Q: Which surface does this nanobody cover on its target, a Cupin 2 conserved barrel domain-containing protein from the Parcubacteria group?

Target: MESKEQKIEELKQKGYDPVYVWDAEPNEEDPDHTHPFDTHLIILGGEIEIRMENKSIILQSGNVIDILREKVHYGKAGIQGCRYIVAEKH

Starting nanobody: QVQLQESGGGLVQAGGSLRLSCAASGTISSFKRMGWYRQAPGKERELVAGISSSGSTKYADSVKSRFTISRDNAKNTVYLQMNSLKPEDTAVYYCAAFPGTLGASGYWGQGTQVTVSS

Folding the sequences together gives this model.
Amino acid sequence: MESKEQKIEELKQKGYDPVYVWDAEPNEEDPDHTHPFDTHLIILGGEIEIRMENKSIILQSGNVIDILREKVHYGKAGIQGCRYIVAEKH
Amino acid sequence: QVQLQESGGGLVQAGGSLRLSCAASGTISSFKRMGWYRQAPGKERELVAGISSSGSTKYADSVKSRFTISRDNAKNTVYLQMNSLKPEDTAVYYCAAFPGTLGASGYWGQGTQVTVSS
């Protein structure tokens, strides 16, 4: 089983920088937007909805998702919030 | 494009105080969260203090009651008051700004060194 520290180190070796942990508060919501970099999320706890290309997925602990640069997406943290690793590849 | 510039770092004796400033070149009113991260040699970058657009604050357990984050929207500036400094606080401190509430920042400063001698 990989620890959080092992996951972060693997991401850095793949060229992600920065890599950090985010705590989203309950029900925090970001409307459709893009980033000029690739984003990799690893969910550590709670839930977050991500919607891309008119498809929504609810991510929970252990789930991962890649959001490629310039891809329009929406996000909403669940009612208990969500804690996740954010890795950016510029 | 927004640039963030940290200032106020330096060498200080344990027990002393420093105030860090993060000045933004451009409009910061659209940022939902701003904050300070730090990275010690050989360590991961960690959140020290964050502040939301509504003024809500969050602190790492290791700095609670000693550090205070504040924001002056009119000056496009975020501050970190660091009191009762310990050698363990030695790190490069980075300012960060996030357009949304769910992370994935596009803006980081270059960092300012804080060194706390015993």

A: It covers a stretch of strands and adjoining loops. Its CDR3 loop lies against target Tyr20, Trp22, Asp30 and their neighbours, with help from CDR1 and the framework. Every structure and binding outcome here is computed, not measured.

Q: Trial 1 changes binder Gly103 to Glu and Ser105 to Ala, both in CDR3. The glycine grazes target Tyr20, Trp22 and Tyr84, the serine Phe37 and Glu88. How does this stack up against the parent, the best design so far?

A: Behind it, by prediction. Glu103 hydrogen-bonds to target His33, His35 and His73, but binder Ala104 loses its contacts with target Tyr20 and His35. The new bonds may come at the cost of shifting the loop.

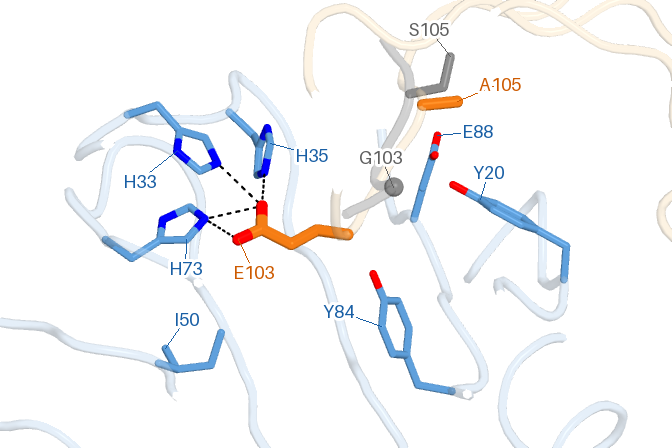
Gly103 to Glu and Ser105 to Ala near target His35 and Glu88, with old side chains gray, new ones orange and target residues blue. The close-ups each come from a single predicted structure, whose polar contacts are dashed; only those that persist from model to model count as bonds in the text.

Q: Trial 2 changes Leu102 to Pro and Ser105 to Leu. In CDR3, Leu102 rests against target Glu28, Asp30, Ile48 and Gly75, and its backbone hydrogen-bonds to Asp30 and Tyr84. Does this make a better binder?

A: No, a far worse one is predicted, with no reliable placement. Proline lacks a backbone NH, which could disrupt that bonding.

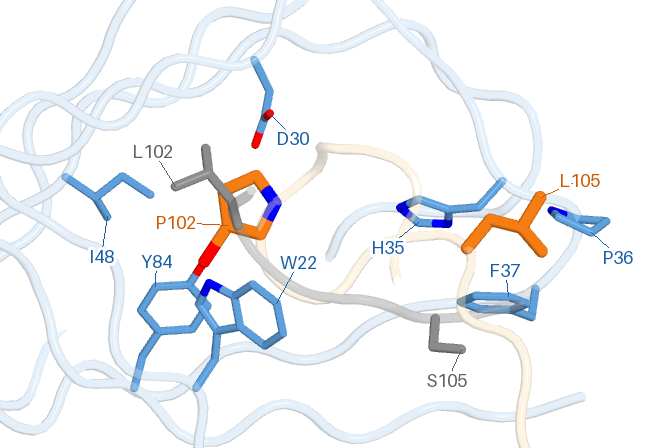
Leu102 to Pro and Ser105 to Leu near target Asp30 and Phe37.

Q: Trial 3 changes Arg33 to Ser in CDR1 and Phe98 to Tyr in CDR3. Both originals touch target Trp22; the arginine also forms a salt bridge with Glu28, and the phenylalanine meets Tyr20. Better, worse or the same?

A: Worse, as modelled. Ser33 makes no lasting contact, and Tyr98 keeps only target Trp22. Either loss could be responsible.

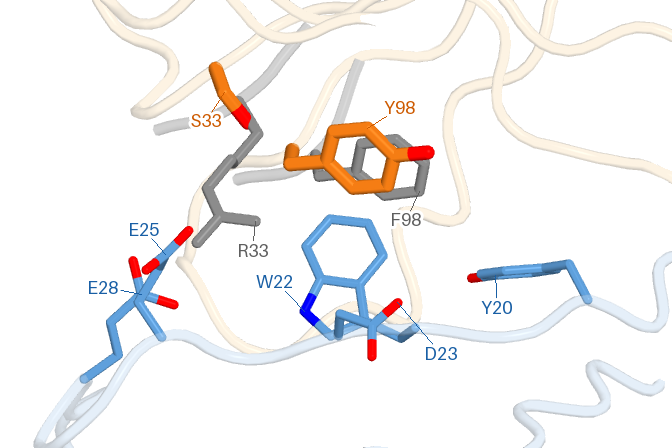
Arg33 to Ser and Phe98 to Tyr near target Tyr20, Trp22 and Glu28.

Q: Trial 4 changes Thr101 to Ile and Leu102 to Tyr. In CDR3, Thr101 touches target Glu28, hydrogen-bonds to Asp30, and makes backbone bonds to Trp22 and Asp30. How does this compare?

A: Far behind in the predictions, which settle on no dependable pose. Tyrosine may be too bulky for the leucine's site.

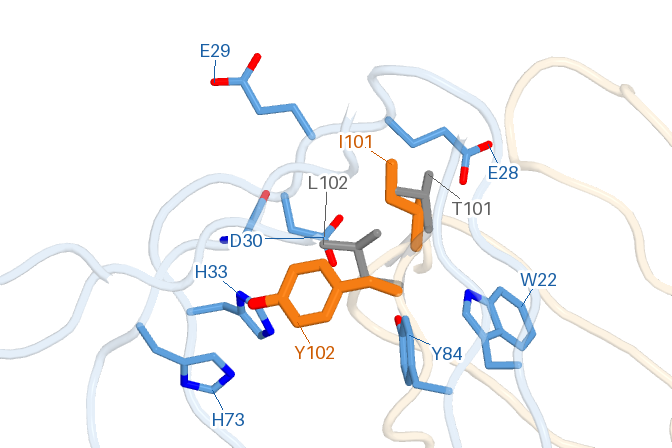
Thr101 to Ile and Leu102 to Tyr near target Glu28 and Asp30.

Q: Trial 5 changes CDR3's Gly100 to Asn and Ala104 to Thr. The glycine skims target Asp30; the alanine touches His35 and makes a backbone bond to Tyr20. Is this a better binder?

A: No, it is predicted to be worse. Asn100 hydrogen-bonds to target Asp30 and Thr104 to His35, so the contacts leave the decline unexplained.

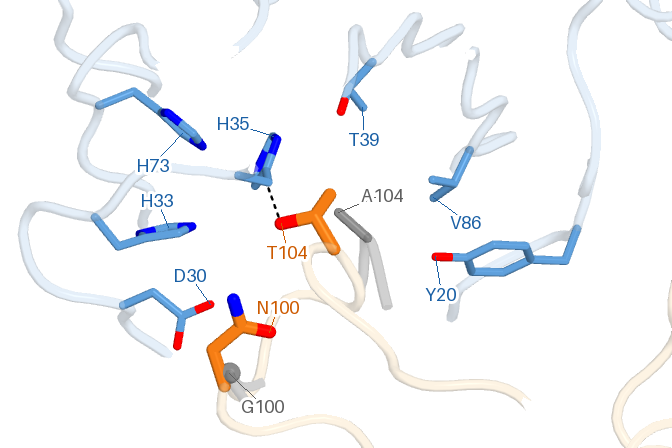
Gly100 to Asn and Ala104 to Thr near target Asp30 and His35.

Q: Trial 6 changes Leu102 to Tyr, beside target Ile48, and Gly103 to Ser, beside Tyr84. Better, worse or the same?

A: Far worse, by prediction, with no trustworthy pose. Tyr102 is shared with trial 4, making it the likelier cause, though neither trial isolates it.

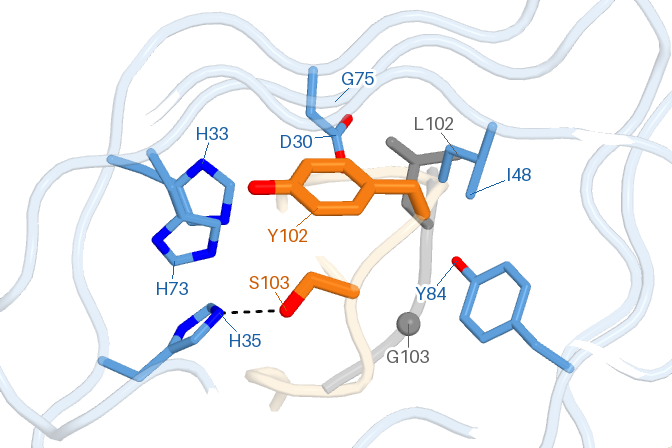
Leu102 to Tyr and Gly103 to Ser near target Ile48 and Tyr84.

Q: Trial 7 changes Gly100 to Arg and Ser105 to Trp, where the parent only brushes target Asp30, Phe37 and Glu88. Where does it stand?

A: Behind the parent, as computed. Arg100 reaches target Asp30 and His33, while Trp105 covers His35, Pro36 and Phe37. Binder Ala104 loses target His35, suggesting that the large ring displaces it.

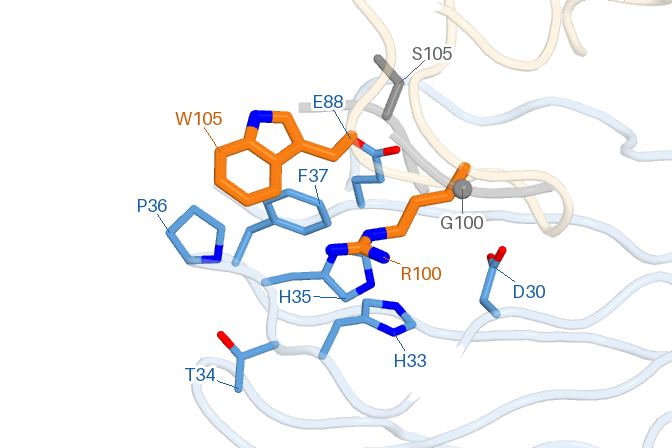
Gly100 to Arg and Ser105 to Trp near target His33, His35 and Phe37.

Q: Trial 8 changes Arg33 to Lys and Leu102 to Val, both at positions contacting target Glu28. Does that improve the binder?

A: No, predicted binding is worse. Lys33 keeps the salt bridge and Val102 keeps the leucine's partners, so the contacts offer no clear explanation.

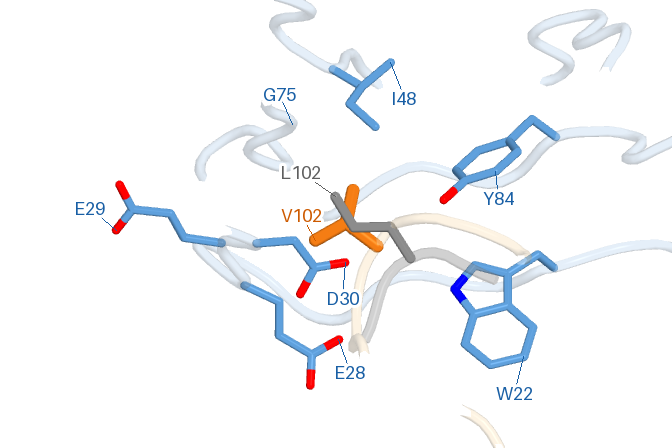
Leu102 to Val near target Glu28, Ile48 and Gly75.

Q: Trial 9 changes Arg33 to Glu, at the bridge to target Glu28, and Gly103 to Asn, close to Trp22. Better, worse or the same?

A: Far worse, as modelled. The bridge disappears, and Glu33 probably repels target Glu28. Asn103 hydrogen-bonds to target His35, which binder Ala104 again loses.

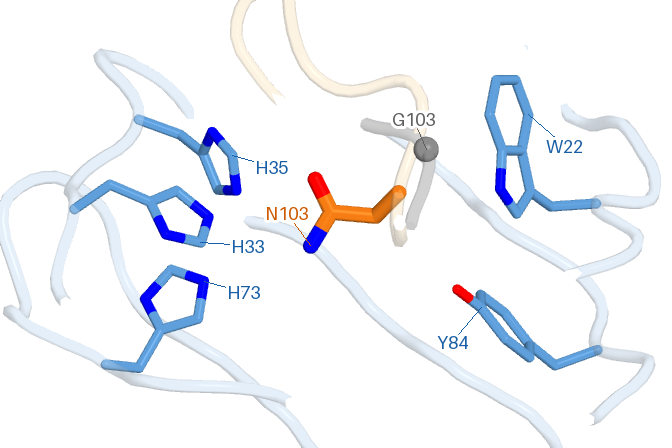
Gly103 to Asn near target Trp22 and His35.

Q: Trial 10 changes Thr101 to Val and Leu102 to Asn, where both originals lie against target Glu28 and bond to Asp30. How does it stack up?

A: Far behind, by prediction. The backbone bonds survive, and Asn102 hydrogen-bonds to target Asp30 and Gly75 but loses Glu28 and Ile48. Polar bonds seem a poor substitute for hydrophobic packing here.

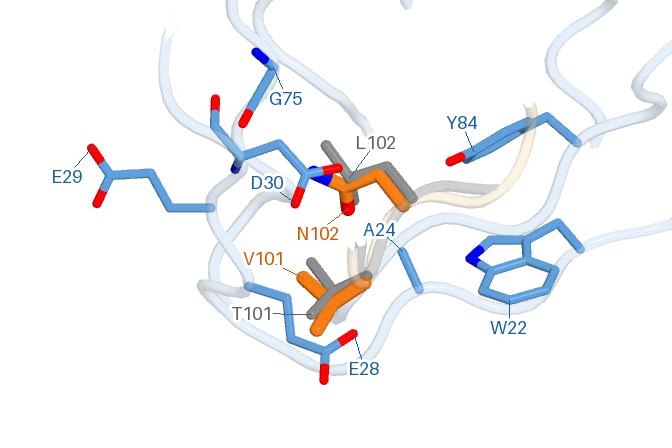
Thr101 to Val and Leu102 to Asn near target Asp30 and Gly75.

Q: Trial 11 changes Phe98 to His, at target Tyr20 and Trp22, and Leu102 to Ile, at Ile48 and Tyr84. Is it a better binder?

A: No, a worse one is expected. His98 loses target Tyr20, while Ile102 packs more widely but drops the backbone bond to target Tyr84. Exact shape may matter more than broader contact.

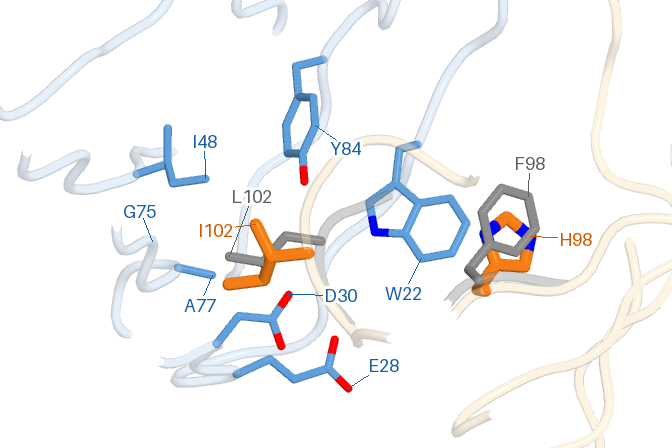
Phe98 to His and Leu102 to Ile near target Trp22 and Tyr84.

Q: Trial 12 changes Ser54 to Asp, at a CDR2 position without steady contact, and Thr101 to Leu, at target Glu28 and Asp30. Better, worse or the same?

A: About the same in the predictions, so the starting design remains the parent. Leu101 keeps the backbone bonds and packing, while binder Arg33 loses its salt bridge. The threonine's hydroxyl looks dispensable, and the bridge may not be essential.

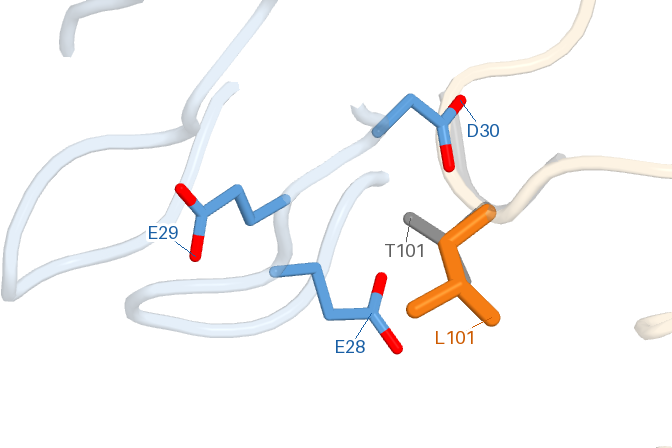
Thr101 to Leu near target Glu28, Glu29 and Asp30.

Q: Trial 13 changes Gly100 to Leu and Ser105 to Gly, where contact with target Asp30, Phe37 and Glu88 is faint. How does it compare?

A: Ahead, by prediction, and it becomes the parent. Leu100 lies against target Asp30 and His33, and Gly105 makes a backbone bond to Glu88. Framework Glu44 and Arg45 engage target Val21, although binder Leu102 loses target Ile48. Leucine may add useful packing while glycine lets the loop relax, but their effects cannot be separated.

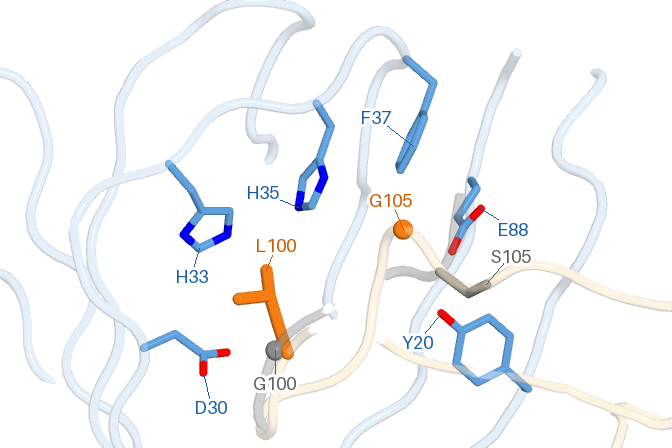
Gly100 to Leu and Ser105 to Gly near target Asp30, His33 and Glu88.

Q: Trial 14 adds Pro99 to Glu and Thr101 to Val in CDR3. The proline has no stable contact, and the threonine's hydroxyl bonds to target Asp30. Does this make a better binder?

A: Yes, as modelled, and both mutations join the parent. Glu99 finds no steady partner, Val101 keeps the backbone bonds and packing, and binder Leu102 regains target Ile48. The pair may improve the loop's shape. This also points to Asn102, rather than Val101, as the problem in trial 10.

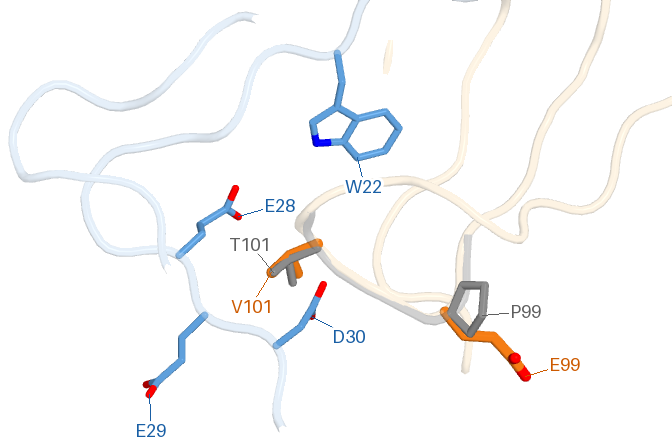
Pro99 to Glu and Thr101 to Val, with target Trp22, Glu28 and Asp30.

Q: Trial 15 changes Ser30 to Gly, at a CDR1 position with no regular partner, and Val101 to Arg, against target Glu28. Better, worse or the same?

A: About the same, as computed, so the parent stays. Arg101 keeps the backbone bonds and adds a salt bridge to target Asp30, but binder Leu102 loses target Ile48. Gain and loss may cancel.

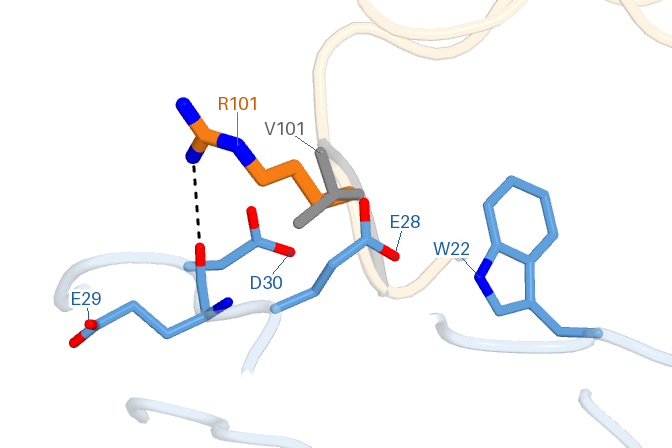
Val101 to Arg near target Glu28, Glu29 and Asp30.

Q: Trial 16 changes Phe98 to Glu, at target Tyr20 and Trp22, and Leu102 to Ser, at Ile48 and Gly75. Where does it stand?

A: Far behind, by prediction, with no convincing placement. Making both hydrophobic residues polar probably removes the loop's anchors.

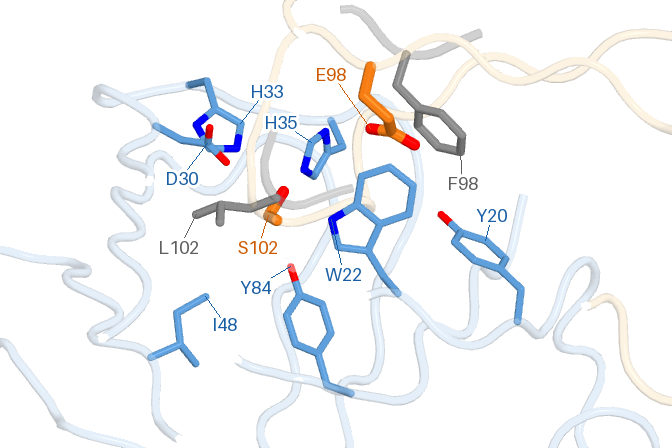
Phe98 to Glu and Leu102 to Ser near target Tyr20, Trp22 and Ile48.

Q: Trial 17 changes Ala104 to Ile and Gly106 to Lys in CDR3. The alanine contacts target Tyr20 and His35, and the glycine grazes Glu88. Is the binder improved?

A: No, it is predicted to be far worse. Ile104 touches target His35 and Leu41, and Lys106 touches Tyr20, but the framework loses contacts with target Pro18 and Val19. The added bulk may push it off that strand.

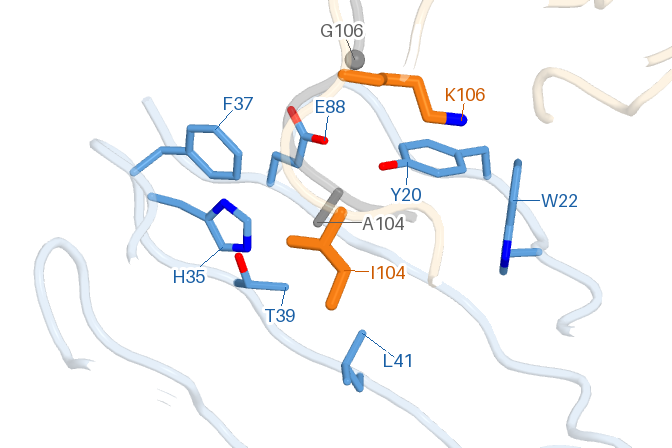
Ala104 to Ile and Gly106 to Lys near target Tyr20, His35 and Leu41.

Q: Trial 18 changes Phe98 to Met, at target Tyr20 and Trp22, and Gly106 to Ala, beside Glu88. Better, worse or the same?

A: Far worse, as modelled. Met98 keeps only target Trp22, Ala106 adds no contact, and the framework loses links to target Lys4, Pro18 and Val19. The missing ring or the extra methyl could alter how the binder sits.

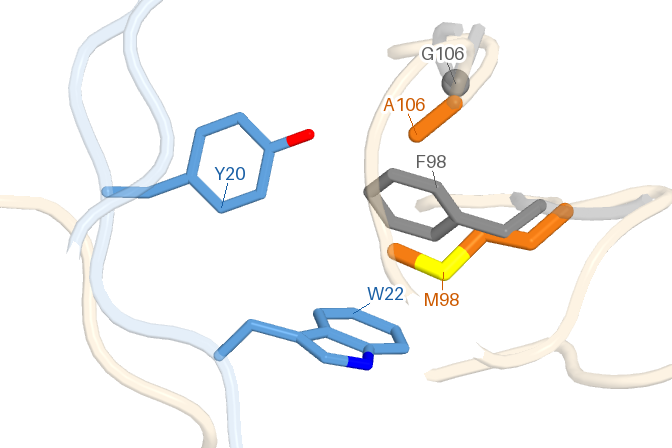
Phe98 to Met and Gly106 to Ala near target Tyr20 and Trp22.

Q: Trial 19 changes Val101 to Trp, against target Glu28, and Leu102 to Tyr, against Ile48 and Gly75. How does it stack up?

A: Far behind in predicted binding. The backbone bonds persist, but Tyr102 trades target Ile48 and Gly75 for His73, again suggesting that its ring does not fit the leucine's site.

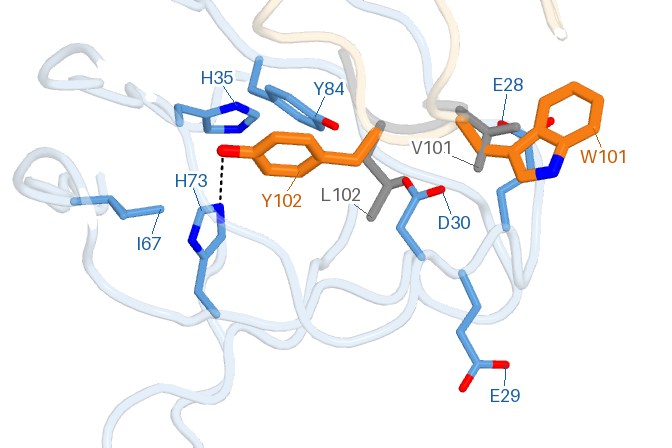
Val101 to Trp and Leu102 to Tyr near target Asp30 and His73.

Q: Which design is best overall?

A: The one from trial 14, carrying Pro99 to Glu, Gly100 to Leu, Thr101 to Val and Ser105 to Gly. It is predicted to bind far better than the start, with a confidently modelled interface.

Final nanobody: QVQLQESGGGLVQAGGSLRLSCAASGTISSFKRMGWYRQAPGKERELVAGISSSGSTKYADSVKSRFTISRDNAKNTVYLQMNSLKPEDTAVYYCAAFELVLGAGGYWGQGTQVTVSS

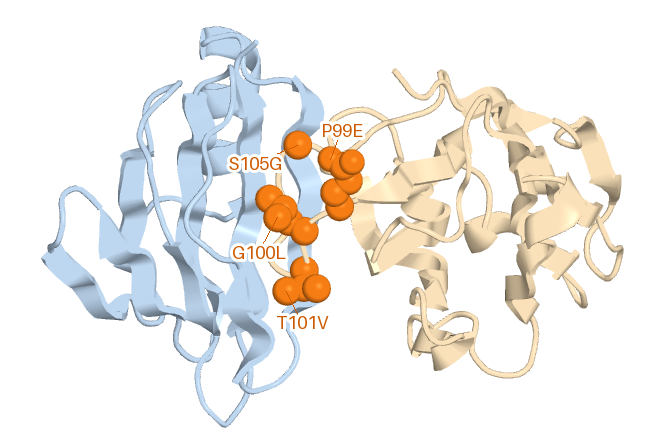
The final complex, with the target pale blue, the binder pale orange and side chains that differ from the start as orange spheres.

Q: What does this target want from a binder?

A: The predictions favor a CDR3 held by backbone hydrogen bonds and closely fitting hydrophobic side chains. Binder Phe98 spans target Tyr20 and Trp22, while Leu102 fits against target Ile48 and Gly75. Every variant replacing either fares worse, though always alongside another mutation. Binder position 101 bonds through its backbone and is more tolerant, accepting valine, leucine or arginine.

The favored loop also pairs Leu100 with Gly105 and stays small at 103, 104 and 106. Around it, binder Arg33 meets target Trp22 and Glu28, and framework Glu44, Arg45 and Trp108 line the target strand from Pro18 to Val21. The predictions argue against an acidic residue at binder position 33, polar or aromatic residues at 102, and extra hydrogen bonds gained at the expense of existing packing.